Scientist: The target is the Fic-like C-terminal domain-containing protein from Eubacteriales (Fic stands for filamentation induced by cAMP).

Target sequence: MVAGDQAPPQAPPAAESEEEQQRIRKILEFCITPKSRQEIQAFIEIKDAKHFRLRILNPLIKGGLLKLTIPDKPTSPNQRYFS

Starting nanobody, numbered sequentially along the chain: EVQLVESGGGLVQAGGSLRLSCAASGFTVSRNNMGWYRQAPGKQRVVVASITRAGFTYYPDSVKGRFTISRDNAKNTVYLQMNSLKPEDTAVYYCAKIGDDLDGEYDHWGQGTQVTVSS

Structure prediction before any mutation:
């Protein structure tokens, strides 16, 4: 359908972009089965909970790459996330 | 200050193609999550494509394989290539800068561009 081999990628500097891409892949693979917020944070070894939520987790949810098991209660303590 | 201006909408026959453009100002497209949403009359606004700042894309099943989101940093512009259009794709299409919050308070939206697909 699309003729080109690639979309024009627009990413941060190559080293930073590659690390971020690898982190996202790991999260998506880990979340093939539903995981809690704490499990994901621990898996990728990010200590700062606010940074994890705002810069890593929320973008994946808002972008549609992670889905919620309880979508009508986004802040539920029983919430799990899956790819 | 943050502005998103969509263009490229119009009337197209089923099976046809359109390319939407979203010219952004007041922020850098490549440093933000961006998305295309659509709203048909009487319906909720729903995502049809998104791209994270890292370049990961998402498409719902209804458009996967037909729609492609892309960016051009030199022009600070986001595109939506829509192929194999169907009458059910008829809607107002919005470009969005997607904020960090889950409640949408910091999302920014364009004014929208109408896409009409005739059978």
């Amino acid at each position: 359908m699309v003729a080109g081999d690639q979309a024009p990628p627009q990413a941060p500097p190559a080293a930073e972009s590659e690390e971020e891409q690898q982190r996202i892949r790991k999260i998506l693979e880990f979340c093939i089965t539903p995981k809690s917020r704490q499990e994901i944070q621990a898996f990728i070894e990010i200590k700062d909970a606010k940074h994890f939520r705002l810069r890593i987790l929320n973008p994946l949810i808002k972008g549609g790459l992670l889905k919620l098991t309880i979508p009508d209660k986004p802040t539920s303590p029983n919430q799990r996330y899956f790819s | 200050e943050v502005q998103l201006v969509e263009s490229g909408g119009g009337l197209v026959q089923a099976g046809g193609s359109l390319r939407l453009s979203c010219a952004a100002s007041g922020f850098t497209v490549s440093r933000n999550n961006m998305g295309w949403y659509r709203q048909a009359p009487g319906k909720q606004r729903v995502v049809v494509a998104s791209i994270t700042r890292a370049g990961f894309t998402y498409y719902p099943d209804s458009v996967k394989g037909r729609f492609t989101i892309s960016r051009d940093n030199a022009k600070n512009t986001v595109y939506l290539q829509m192929n194999s259009l169907k009458p059910e794709d008829t809607a107002v299409y919005y470009c969005a800068k997607i904020g960090d919050d889950l409640d949408g308070e910091y999302d920014h939206w364009g004014q929208g561009t109408q896409v009409t697909v005739s059978s």

Colleague: All the structures and binding changes here are computed predictions, not measurements.

Scientist: The first candidate changes binder Asn33 to Glu in CDR1, where the asparagine only grazes target Pro59. What's that likely to do to binding?

Colleague: Likely nothing. The pose shifts, and the glutamate rests against target Pro59 and hydrogen-bonds to the Gly63 backbone. The cost of pulling a charge out of water may cancel those gains. The starting design remains our template, the best so far.

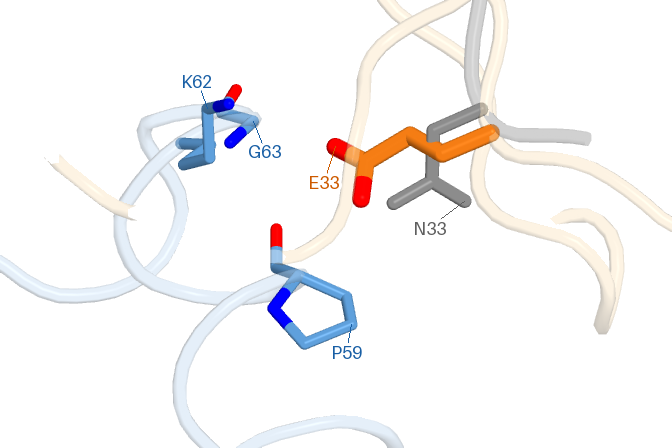
Binder Asn33 to Glu, with the old side chain in gray, the new one in orange, and target Pro59, Lys62 and Gly63 in blue. Throughout, dashed lines are the polar contacts of just the one model drawn; some don't hold up in repeat predictions, and the text doesn't count them.

Scientist: Binder Ser50, in CDR2, sits against target Gly63 and hydrogen-bonds to its backbone. What is the net effect of Ser50 to Asp?

Colleague: A predicted loss in binding, with no reliable pose to inspect. A plausible reason is that serine's hydroxyl can donate a hydrogen bond to a backbone carbonyl, while a charged aspartate cannot.

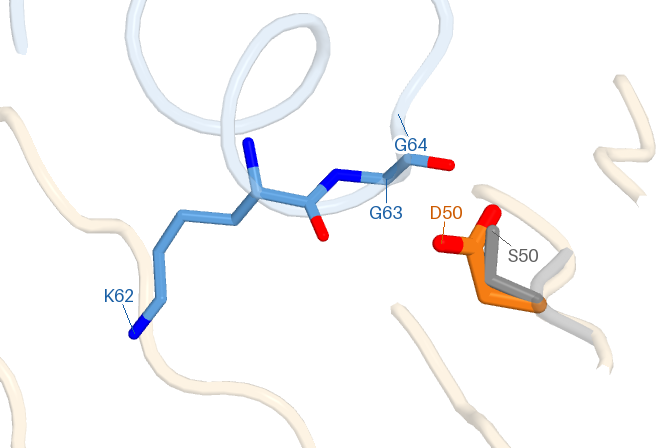
Binder Ser50 to Asp, laid onto the template's pose, beside target Lys62, Gly63 and Gly64.

Scientist: Binder Arg53, in CDR2, forms a salt bridge with target Glu20 but lies near the target's positive Arg55. Would Arg53 to Ser bind less well than the template?

Colleague: No, it's predicted to bind about as well. The binder moves, and serine only brushes target Glu20. Losing an attraction and a repulsion together may roughly balance in this pose.

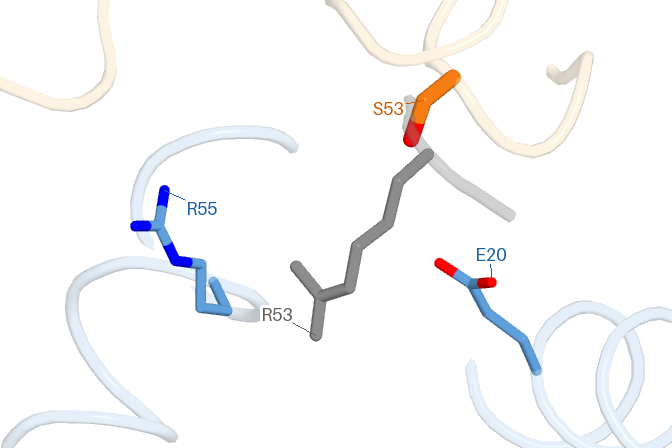
Binder Arg53 to Ser, with target Glu20 and Arg55.

Scientist: Next door, binder Ala54 touches target Glu20, and its backbone hydrogen-bonds to Gln21. What's Ala54 to Tyr likely to do?

Colleague: Probably very little. In a shifted pose, tyrosine keeps both contacts and reaches target Ile24, while binder Asn33 gains a hydrogen bond to the target's Pro59 backbone. Binder Arg53 loses its salt bridge, though, so this looks like an even trade.

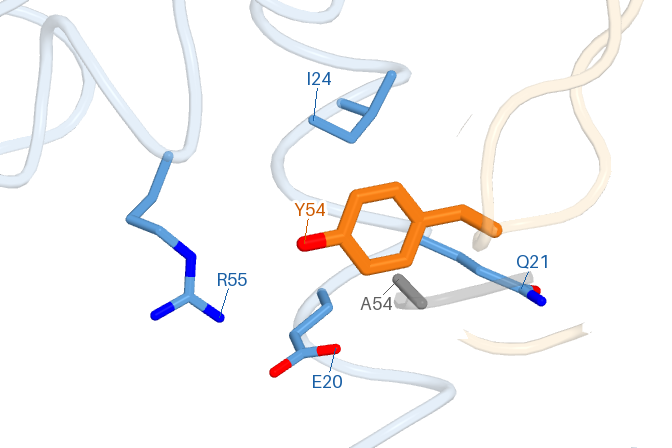
Binder Ala54 to Tyr, with target Glu20, Gln21, Ile24 and Arg55.

Scientist: Binder Phe56, also in CDR2, lies along a target helix at Gln21, Ile24 and Arg25. What is the net effect of Phe56 to Tyr?

Colleague: No net effect is predicted. The ring keeps those neighbors, adds target Leu28 and hydrogen-bonds to Arg25. The new bond may merely replace one that water would otherwise supply.

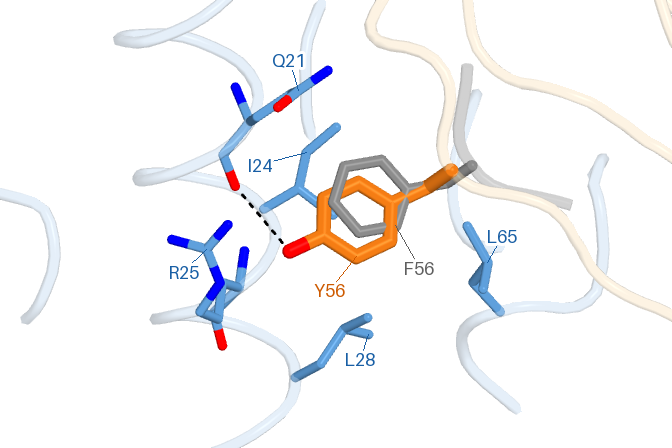
Binder Phe56 to Tyr, with target Gln21, Ile24, Arg25 and Leu28.

Scientist: In CDR3, the backbone of binder Gly99 hydrogen-bonds to target Lys62. Would Gly99 to Leu weaken binding?

Colleague: No, computed binding is about the same, although the binder resettles and leucine only skims target Pro59 and Lys62. Binder Asp100 and Asp101 lose their backbone hydrogen bonds, and binder Tyr58 leaves target Gly63. In possible compensation, binder Tyr37 bonds to the target's Lys62 backbone and Asp100 leans on target Arg55.

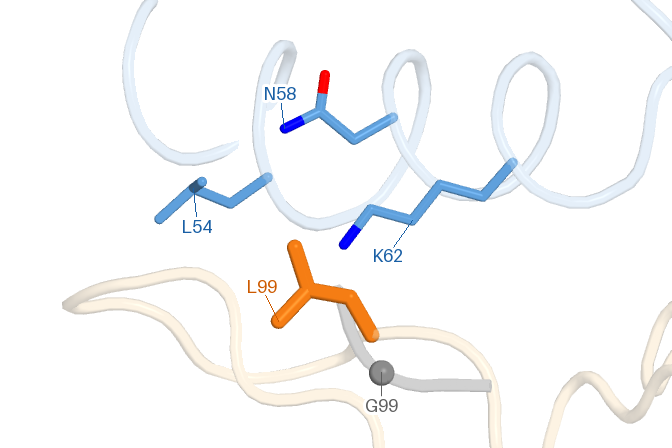
Binder Gly99 to Leu, with target Leu54, Asn58 and Lys62.

Scientist: Further along CDR3, binder Gly104 has only a glancing contact with target Lys62. What's Gly104 to Asp likely to do?

Colleague: Likely nothing. The pose changes, and the aspartate finds no lasting partner on the target, so its charge presumably stays in water.

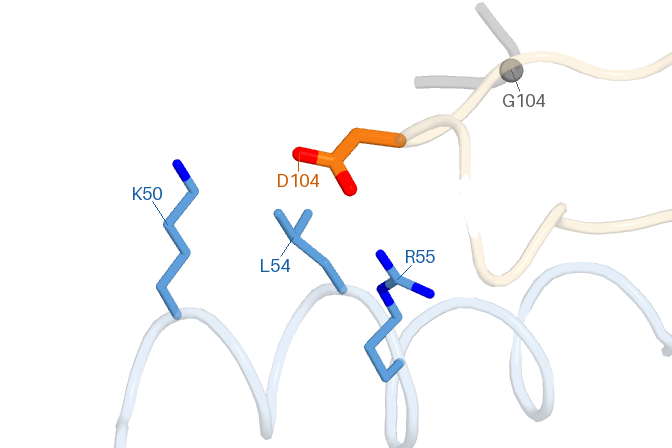
Binder Gly104 to Asp, with the old binder laid onto the new pose, near target Lys50, Leu54 and Arg55.

Scientist: Binder Tyr106, in CDR3, makes no consistent contact with the target. What is the net effect of Tyr106 to Arg?

Colleague: A predicted gain in binding, and this candidate becomes the template. The arginine makes no consistent contact either, so the contacts don't explain it. A positive charge might influence the shape of this acidic loop, but that is conjecture.

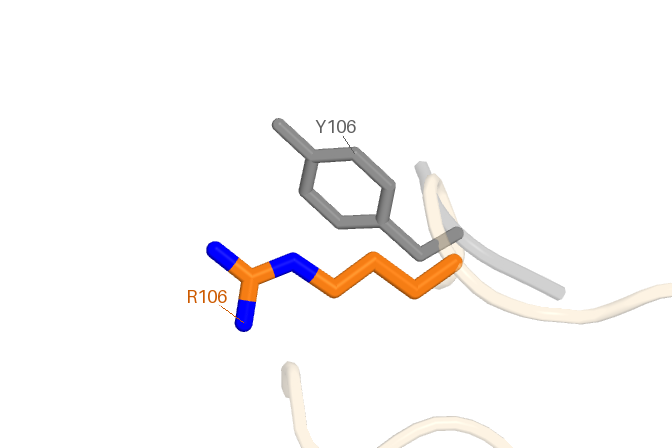
Binder Tyr106 to Arg, with no target residue close enough to draw.

Scientist: Its neighbor, binder Glu105, also lacks a stable target contact. Would Glu105 to Ala bind less well than the new template?

Colleague: No, about as well, by prediction. The pose moves, but alanine doesn't engage the target either. Simply making the loop less negative doesn't seem to be enough.

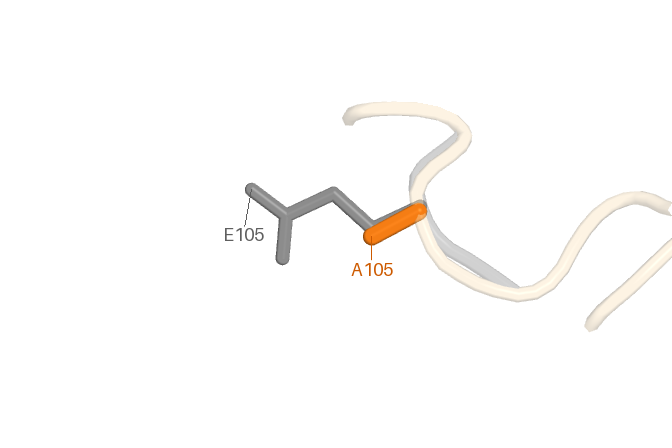
Binder Glu105 to Ala, with the old binder laid onto the new pose and no target residue close enough to draw.

Scientist: Back in CDR2, binder Thr52 lightly touches target Ile24 and Leu65. What's Thr52 to Ile likely to do to binding?

Colleague: Likely enhance it greatly. Isoleucine packs against target Leu65, although binder Arg53 loses its packing with target Glu20, and binder Ala54 with target Gln21. The mutation keeps threonine's branched shape while replacing the hydroxyl with more hydrocarbon, which probably suits this nonpolar patch. The template now carries Ile52 and Arg106.

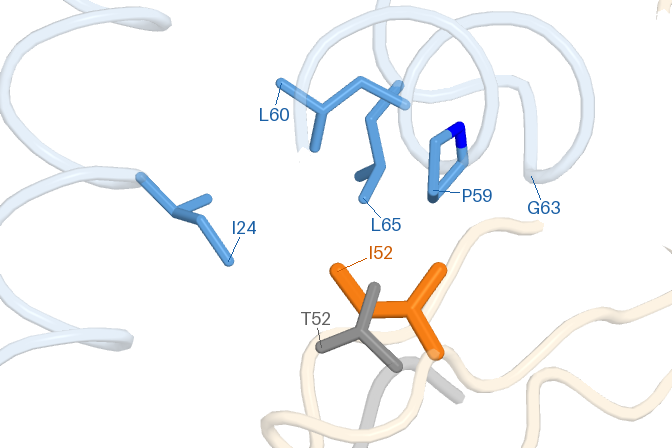
Binder Thr52 to Ile, with target Ile24, Pro59, Leu60, Gly63 and Leu65.

Scientist: Binder Asp101, in CDR3, holds target Lys62 through both a backbone hydrogen bond and a salt bridge. What is the net effect of Asp101 to Ser?

Colleague: Essentially none is expected. Serine keeps the backbone bond and gives up the salt bridge, which suggests that the charge is dispensable when a small polar residue takes its place. The template keeps Asp101.

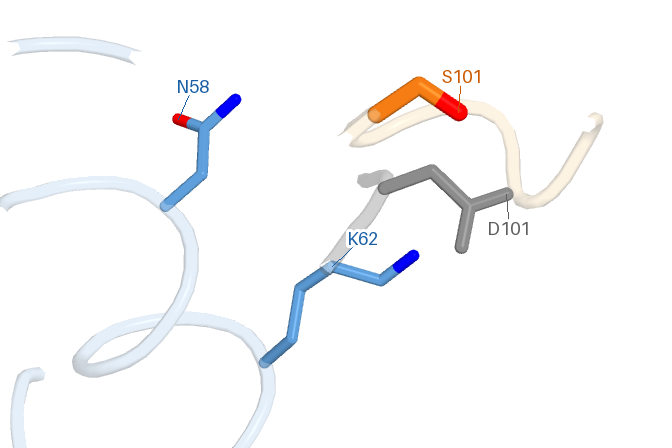
Binder Asp101 to Ser, with target Asn58 and Lys62.

Scientist: Binder Gly104 still just grazes target Lys62. Would Gly104 to Glu bind less well than the template?

Colleague: Yes, it's predicted to bind far less well. Glutamate finds no steady partner. Binder Asp103 gains a backbone bond to target Lys62, but binder Asp101 loses its salt bridge and Leu102 its packing with that lysine. The loop may be disturbed. Aspartate was tolerated here on the earlier template, so side-chain length or the intervening mutations may matter more than charge alone.

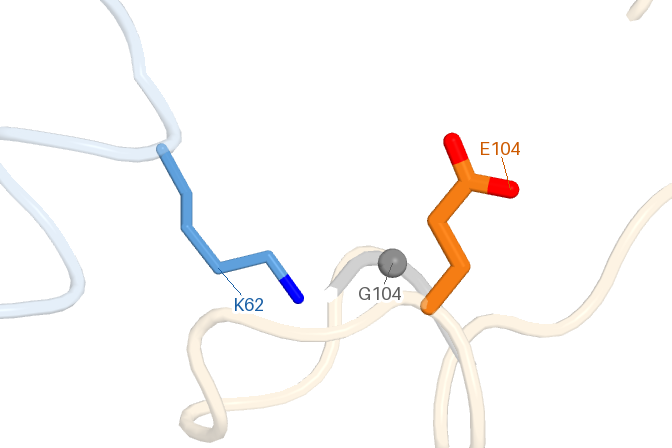
Binder Gly104 to Glu, with target Lys62.

Scientist: In this template, binder Phe56 contacts target Gln21, Ile24, Arg25 and Leu65. What's Phe56 to Leu likely to do?

Colleague: Likely nothing much. Leucine retains only target Gln21, while binder Ala54 gains a backbone hydrogen bond to target Ser17. With tyrosine and leucine both tolerated, the position appears to accept various bulky, largely nonpolar side chains.

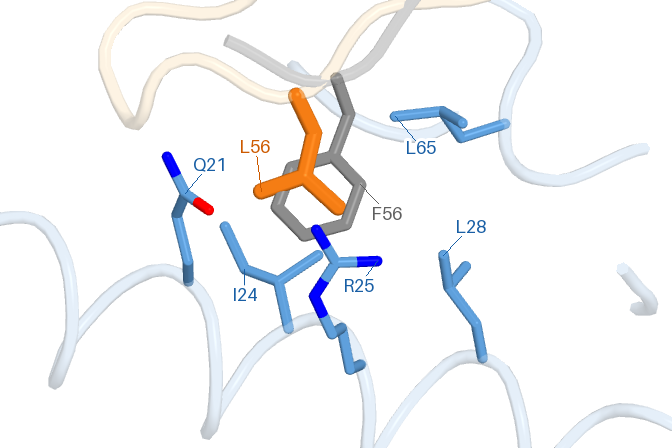
Binder Phe56 to Leu, with target Gln21, Ile24, Arg25, Leu28 and Leu65.

Scientist: Return to binder Asp101, with its backbone bond and salt bridge to target Lys62. What is the net effect of Asp101 to Ile?

Colleague: A large predicted loss, and the candidate can't be placed on the target with confidence. Serine did without the charge, so the likelier problem is a branched, hydrophobic side chain in a polar spot.

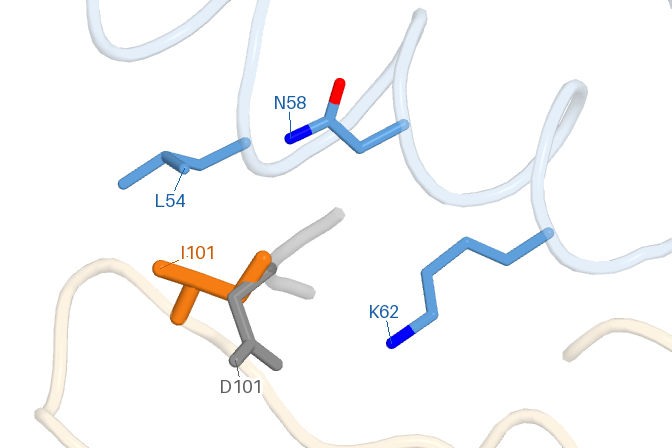
Binder Asp101 to Ile, laid onto the template's pose, beside target Leu54, Asn58 and Lys62.

Scientist: Binder Asp100, in the same loop, rests on target Leu54 and makes a backbone hydrogen bond to Asn58. Would Asp100 to Ile bind less well?

Colleague: Yes, modelled binding is weaker. Isoleucine keeps both contacts, but binder Asp101 loses its salt bridge to target Lys62. Since serine at 101 managed without that bridge, its loss may be a symptom of a strained loop rather than the cause.

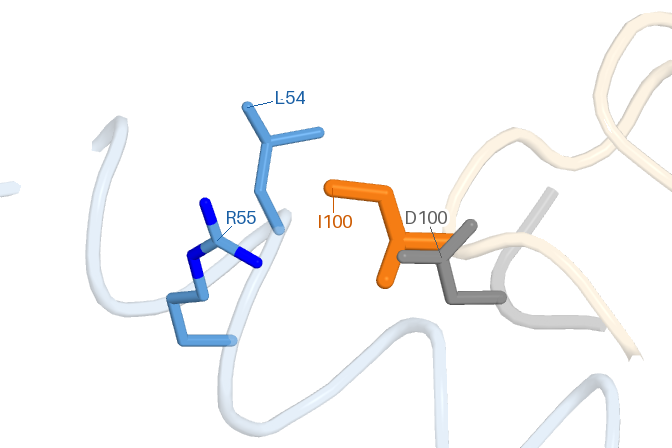
Binder Asp100 to Ile, with target Leu54 and Arg55.

Scientist: What's binder Asp101 to Glu likely to do? It lengthens the side chain that pairs with target Lys62 and keeps the charge.

Colleague: Likely diminish binding. Glutamate keeps the salt bridge, touches target Leu54 and hydrogen-bonds to Asn58. The pose shifts, giving binder Tyr37, Ala54 and Leu102 new contacts, but the backbone bonds from binder positions 99, 100 and 101 all disappear, as does Asp100's packing. Taken with serine and isoleucine, this suggests that position 101 favors a short polar residue.

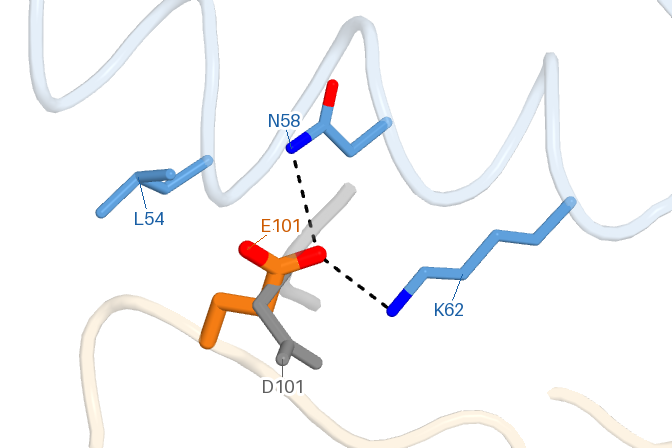
Binder Asp101 to Glu, with the old binder laid onto the new pose, beside target Leu54, Asn58 and Lys62.

Scientist: In the template, binder Gly99 still has its backbone bond to target Lys62. What is the net effect of Gly99 to His?

Colleague: A large loss in computed binding. Histidine keeps that bond, and binder Asp101 loses its salt bridge, which hardly explains so big a drop. Leucine was tolerated on the earlier template with a change of pose, so perhaps bulk here is costly unless the binder can resettle.

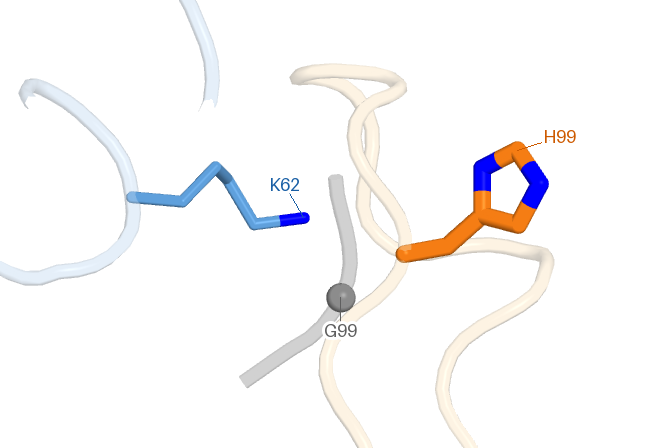
Binder Gly99 to His, with target Lys62.

Scientist: Binder Arg53 still pairs with target Glu20, close to target Arg55. Would Arg53 to Asn bind less well than the template?

Colleague: Yes, that's the prediction. Asparagine loses the salt bridge and scarcely reaches target Glu20. Serine lost it without penalty, but on the starting design and in a shifted pose. The bridge may matter more in this template, though the contacts don't settle that.

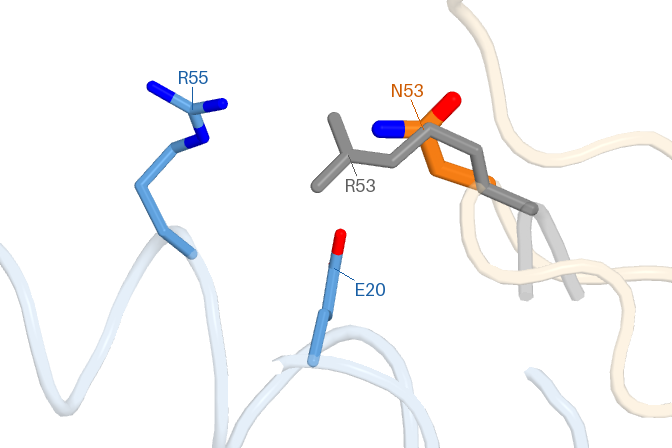
Binder Arg53 to Asn, with target Glu20 and Arg55.

Scientist: Binder Tyr58, in CDR2, lies over target Gly63 and Gly64. What's Tyr58 to Gly likely to do?

Colleague: Likely nothing, despite removing the whole ring. Glycine makes only faint contact with target Gly63, while binder Phe56 picks up target Pro9. Either that compensates or the ring contributes little. The template is unchanged.

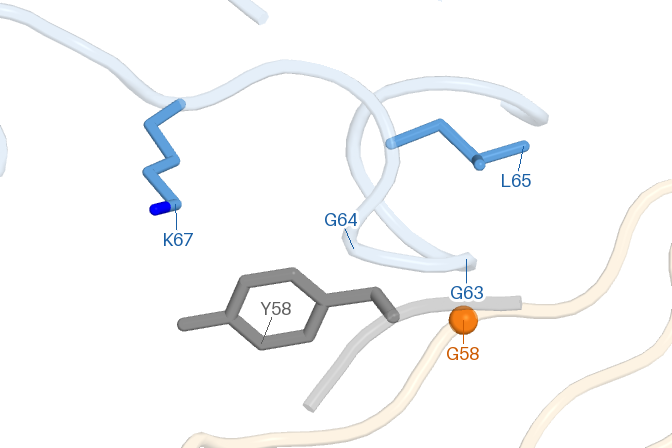
Binder Tyr58 to Gly, with target Gly63, Gly64, Leu65 and Lys67.

Scientist: Which design comes out best overall?

Colleague: The one carrying Thr52 to Ile and Tyr106 to Arg. It's predicted to bind far better than the starting nanobody, with moderate confidence in the modelled interface.

Its sequence: EVQLVESGGGLVQAGGSLRLSCAASGFTVSRNNMGWYRQAPGKQRVVVASIIRAGFTYYPDSVKGRFTISRDNAKNTVYLQMNSLKPEDTAVYYCAKIGDDLDGERDHWGQGTQVTVSS

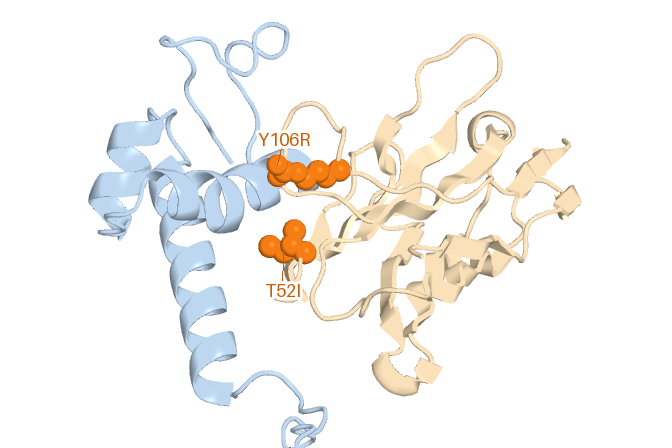
The whole final complex, with the target in pale blue, the binder in pale orange, and binder Ile52 and Arg106 as orange spheres.

Scientist: So what does this target want from a binder?

Colleague: In CDR2, the predictions favor hydrophobic isoleucine at binder position 52 against target Leu65, and serine over aspartate at 50, beside the target's Gly63 backbone. In the final template they prefer arginine to asparagine at 53, opposite target Glu20. Binder positions 54, 56 and 58 look more forgiving, and extra contacts at 54 or 56 bring no predicted gain.

In CDR3, they favor a loop whose backbone hydrogen-bonds to target Asn58 and Lys62, with binder Ile98 and Leu102 packed against that lysine and Asp107 pairing with its charge. That means keeping aspartate at binder position 100 and a short polar residue, aspartate or serine, at 101. Glycine is the safest choice at 99 and 104, and arginine is favored at 106 for reasons the contacts don't reveal. The changes to avoid are histidine at 99, isoleucine at 100 or 101, and glutamate at 101 or 104, all of which add bulk to this loop and weaken predicted binding.